Q: A tryptophan stands out at this site on the lipoyl-binding domain-containing protein from Bacillus taeanensis. How does an 84-residue minibinder meet it?
The target is: MKQVIEALYSPCHGKVEEVYVKLGAYVYEWEKLFVIRTTEQIEEVSIGISGKISKLNIQKGDIVNPDMILAELEDDFVISGSD
The starting binder is: SFEEEVREILDGVEGFTLEPSETSKYPIQIVRELENGEKQRIYFSYDPVPSMNVVITNASEDTIRLGKAINAILRRYKRELLAQ

This is the structural model for those sequences.
Amino acid sequence: MKQVIEALYSPCHGKVEEVYVKLGAYVYEWEKLFVIRTTEQIEEVSIGISGKISKLNIQKGDIVNPDMILAELEDDFVISGSD
Amino acid sequence: SFEEEVREILDGVEGFTLEPSETSKYPIQIVRELENGEKQRIYFSYDPVPSMNVVITNASEDTIRLGKAINAILRRYKRELLAQ
């Protein structure tokens, strides 16, 4: 199986209130990665991927929109030895 | 199909509905409105360009469990595509 880079796109329009990860960090699926404040509510964002953060495009205070890439992850699911 | 498998999962839980989303990157969302008016959302894409992944906002134990079930379906479809 191949190594896959997965893009994490912003699901919403808002302002980044927190970033809990750093470039190069290893994260586990469903970990809280970011907090985005929208006009409706606070959104605590997690993703179903374990792997290394290979790109991190946001910091606290940034404005984000749908379709922006917030981060890229090296998806660990394709490691050999898993069925 | 992917949509049929997701619908079967949703038939097994209450309070979640499958809705189109406003973003092209996660065109489908699963939504639950809590009693206080807050919403929990699960976003996913099964198009390998740009990505096949699941994003959850405001996760709780039951939305993570649902997200894991959807993620397992996506992993099967991703494996099939990569094997071609």

A: The binder's strand 4 and helix 2 pack around that tryptophan, W30, while strand 4 also pairs with the target's backbone from E44 to G48. Every structure and outcome here is computed, with nothing measured.

Q: What does N58A do to the binder in round one?

A: Predicted binding is about unchanged, so the starting design stays. The loop asparagine hydrogen-bonds to the target's I42, E43 and E44, whereas alanine only grazes the area. The binder's T57 picks up backbone pairing with E44, which may compensate.

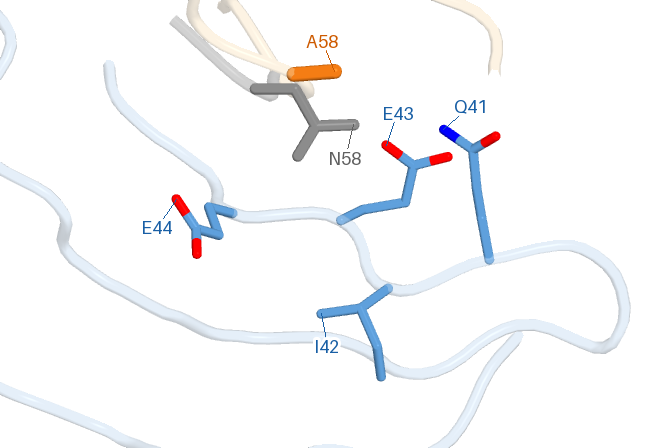
N58A beside the target's I42, E43 and E44, with the old side chain gray, the new one orange and target residues blue. In every panel, a dashed line is a polar contact in that particular model; the description keeps to bonds found in a majority of the models.

Q: And G67I, in helix 2?

A: It underperforms in silico and is dropped. Isoleucine rests against the target's W30, which glycine hardly reaches, but the binder's K68 loses that ring and its I56 loses a hydrogen bond to the target's S46. The added bulk may crowd its neighbors.

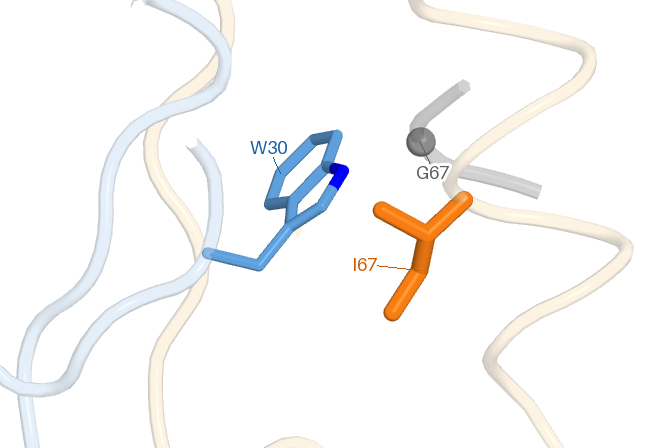
G67I beside the target's W30.

Q: What comes of the loop edit T23S?

A: It is predicted to boost binding and becomes the best design so far. Both side chains hydrogen-bond to the target's D67, and the binder's R41 gains a salt bridge to the target's E43. Shedding a methyl group may let the loop settle better.

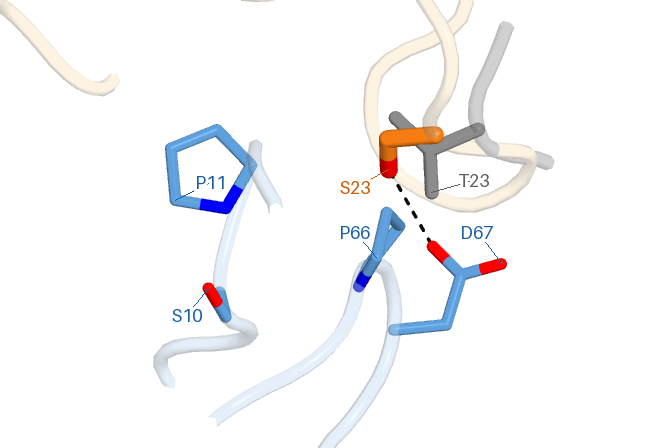
T23S near the target's P11, P66 and D67.

Q: How do E38V, M52H and I64L fare together?

A: The trio outperforms in silico and is carried forward. Each position keeps its role: 38 brushes the target's Q41, the backbone of 52 bonds to E6, and 64 lies against W30. Elsewhere, the binder's E22, R75 and R79 gain contacts with the target's P66, D75 and F77, respectively. No single edit can take the credit.

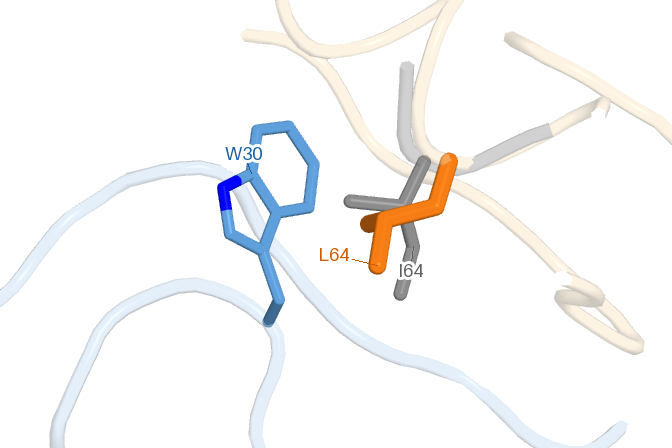
I64L beside the target's W30.

Q: What about S23T, H52L and K68E?

A: This design is much less likely to bind, by the model, and is discarded. Threonine keeps the bond to the target's D67 but lacks serine's packing on P11, while leucine keeps the backbone bond to E6. Glutamate at 68 still touches the target's W30 but puts a negative charge near E29. Repulsion plausibly adds to the cost of undoing T23S.

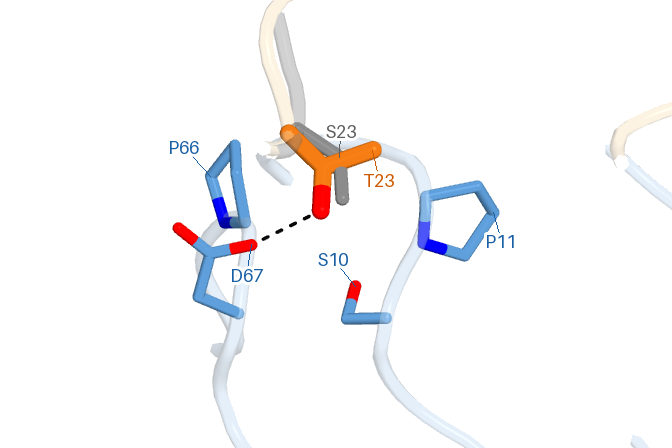
S23T near the target's P11, P66 and D67.

Q: Suppose the edits are K39S, N58H and K78I?

A: They are predicted to destabilize the complex greatly and are not kept. Serine gives up the salt bridge to the target's E40, and histidine keeps only some of asparagine's hydrogen bonds. Isoleucine, in helix 2, loses lysine's bridges to the target's E6 and D75. Since N58A is tolerated, the lost positive charges are the likelier cause, though histidine's bulk could matter.

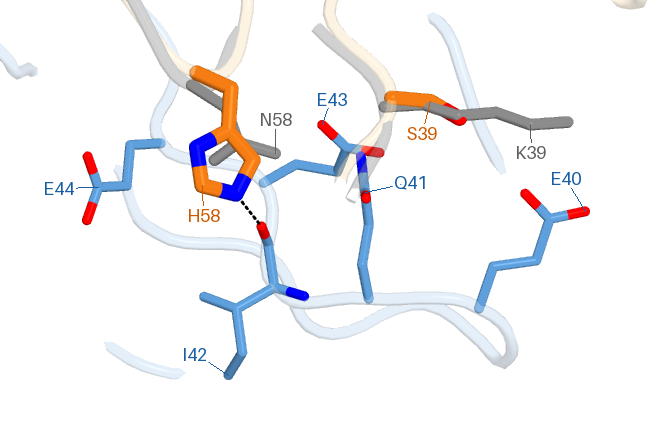
N58H and K39S along the target's E40 to E44.

Q: What does K78Y do alone?

A: It is predicted to diminish binding, so lysine stays. Tyrosine packs against the target's F77 but cannot form salt bridges with E6 and D75, and the binder's N53 and V55 lose contacts too. This acidic spot appears to prefer a positive charge to a ring.

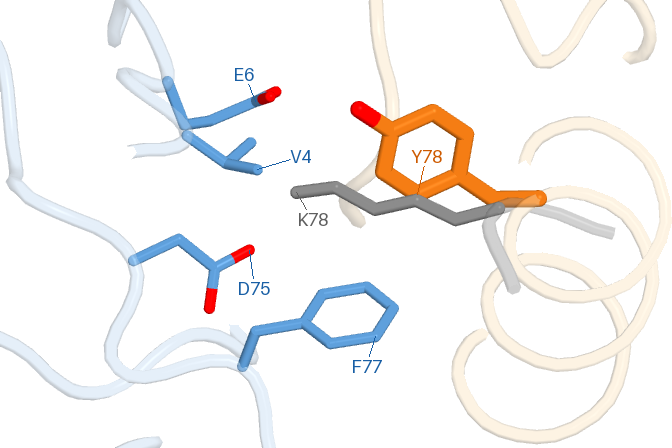
K78Y among the target's V4, E6, D75 and F77.

Q: Where do V38W, V54A and R75W lead?

A: The design underperforms badly in silico and is set aside. Tryptophan at 38 reaches the target's I42, but alanine in strand 4 retains only its backbone pairing with G48 and lets go of W30. Tryptophan at 75 loses arginine's hold on the target's D75 and F77. Either loss could contribute.

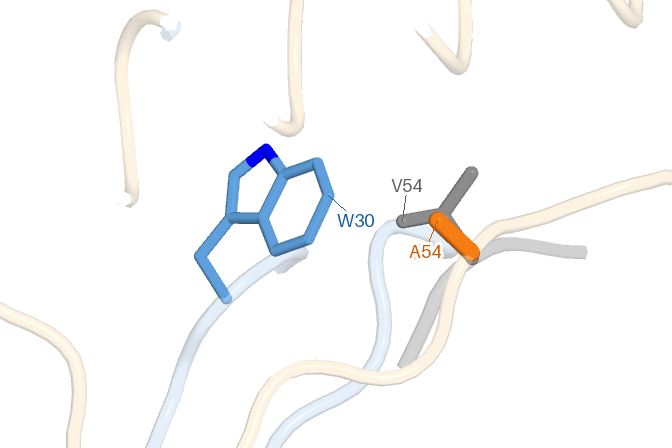
V54A beside the target's W30.

Q: How about I56V, on that same strand?

A: Predicted binding holds about level, and I56 is retained. Valine still packs against the target's W30 and pairs with the backbone of S46, so either branched hydrophobic side chain seems adequate.

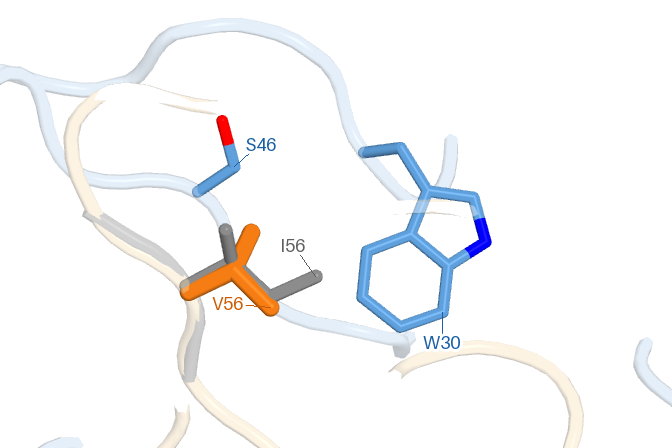
I56V beside the target's W30 and S46.

Q: What happens with L64Y and N71V in helix 2?

A: The pair is less likely to bind, by the model, and is dropped. Both new residues still touch the target's W30, but valine cannot make asparagine's hydrogen bond to the backbone of G48. The binder's H52 and N53 also lose bonds to the target's E6. The missing polar anchor or tyrosine's size may shift the fit.

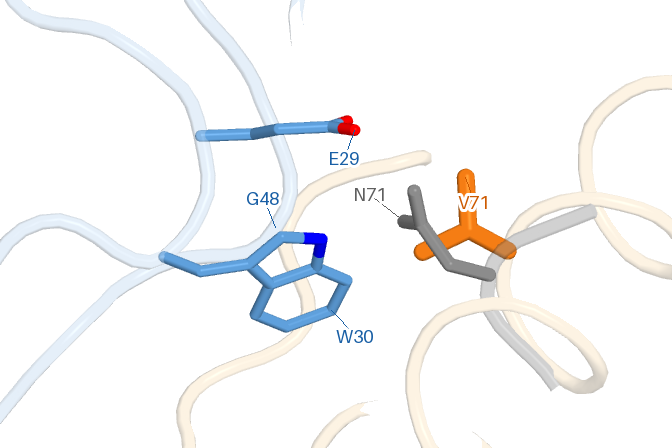
N71V near the target's E29, W30 and G48.

Q: And a round with Y26F, V54S and V55Y?

A: It is predicted to diminish binding sharply, and none of it is kept. Phenylalanine lacks the hydroxyl that bonds to the backbone of the target's Y9, and serine loses the packing on W30. Tyrosine at 55 bonds to Y9 instead and reaches P11, but leaves L8. The binder's S23 and S24 lose bonds to the target's D67, suggesting that the larger ring may displace their loop.

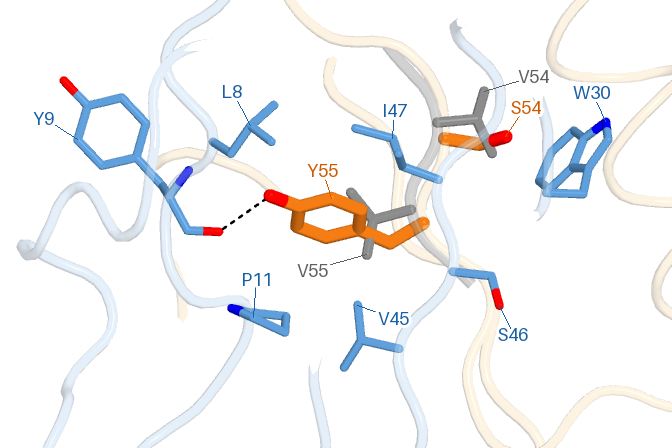
V55Y and V54S near the target's L8, Y9, P11, W30 and I47.

Q: What follows from E22K, R41Q and R79I?

A: Together they underperform in silico and are left behind. Lysine at 22 scarcely meets the target's P66, and isoleucine at 79 no longer reaches F77. Neutral glutamine in strand 3 forfeits arginine's salt bridges to the target's E40 and E43. That lost charge pairing is a plausible cause, but it is not isolated.

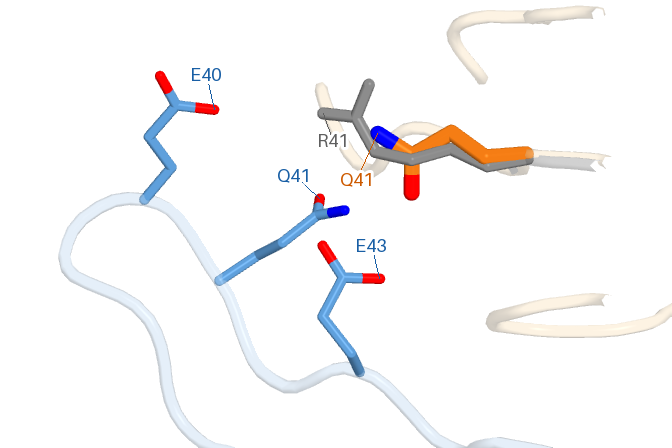
R41Q facing the target's E40, Q41 and E43.

Q: How do the loop edits S24A, K25D and P50A turn out?

A: They are predicted to destabilize the complex and are not adopted. Alanine at 24 loses serine's side-chain bond to the target's D67, and aspartate at 25 brings a like charge close to it. Both may matter more than P50A, which removes only a faint contact with the target's Y9.

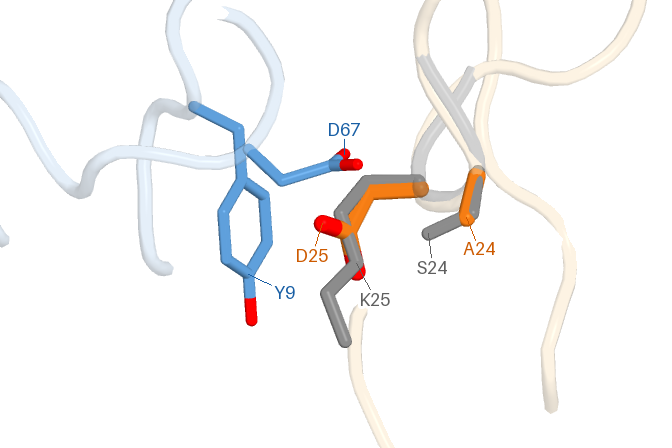
K25D and S24A beside the target's Y9 and D67.

Q: What of E5R in helix 1 with Q40E in strand 3?

A: This pair is more likely to bind, by the model, and gives the new best design so far. Neither position steadily touches the target, before or after. The binder's T57 gains packing on the target's V45, but the contacts do not really explain the gain.

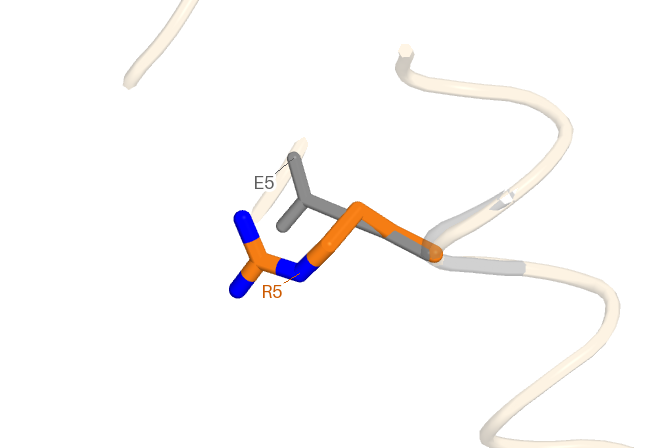
E5R, with no target residue close enough to be drawn.

Q: And R7K, V13A and V38E?

A: They underperform in silico and are not retained. Positions 7 and 13 have no lasting target contact, and 38 only skims the target's Q41 with either side chain. The contacts leave this result unexplained.

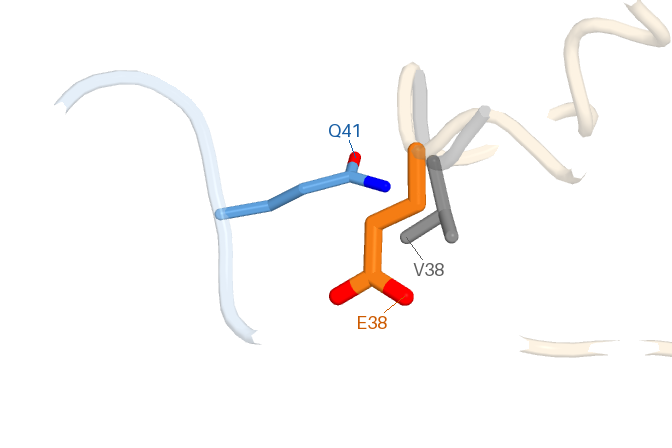
V38E near the target's Q41.

Q: What do Y26A and Y43T do?

A: They are predicted to diminish binding greatly, so both tyrosines stay. Alanine loses the hydrogen bond to the target's Y9 and the packing on Y9 and P11, while threonine in strand 3 hardly reaches P11. New contacts form elsewhere but apparently cannot replace the two rings.

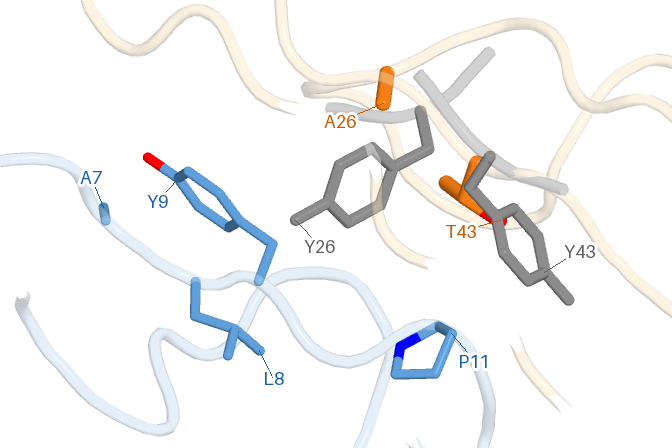
Y26A and Y43T near the target's L8, Y9 and P11.

Q: Which design comes out best overall?

A: The one carrying E5R, T23S, E38V, Q40E, M52H and I64L. It far outperforms the start in silico, with a confidently predicted interface.
Its sequence is: SFEERVREILDGVEGFTLEPSESSKYPIQIVRELENGVKERIYFSYDPVPSHNVVITNASEDTLRLGKAINAILRRYKRELLAQ

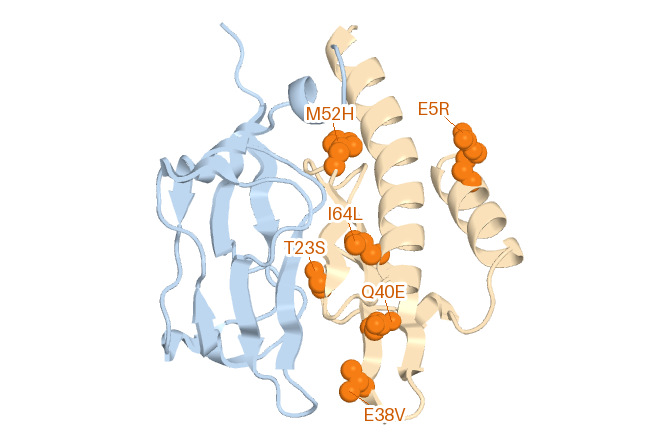
The whole final complex, with the target pale blue, the binder pale orange and side chains that differ from the start as orange spheres.

Q: So what does this target want from a binder?

A: The predictions favor a strand that pairs with the target's E44 to G48 and carries branched hydrophobic side chains at binder positions 54 to 56. The binder's V54, I56, L64, K68 and N71 surround the target's W30, with N71 also bonding to the backbone of G48. Tyrosines at binder positions 26 and 43 cover the target's Y9 and P11, and serines at 23 and 24 bond to its D67.

They also favor positive side chains facing the acidic patches: the binder's K39 and R41 toward the target's E40 and E43, and its R75 and K78 toward the target's D75 and E6. Of these, only K78 is tested alone, and much of the remaining advice also rests on grouped edits.

Alanine at binder position 58 and valine at 56 appear tolerated. The predictions argue against bulk at binder position 67, shrinking V54 or the two tyrosines, trading salt bridges for hydrophobic side chains, and placing acidic residues beside the target's E29 or D67.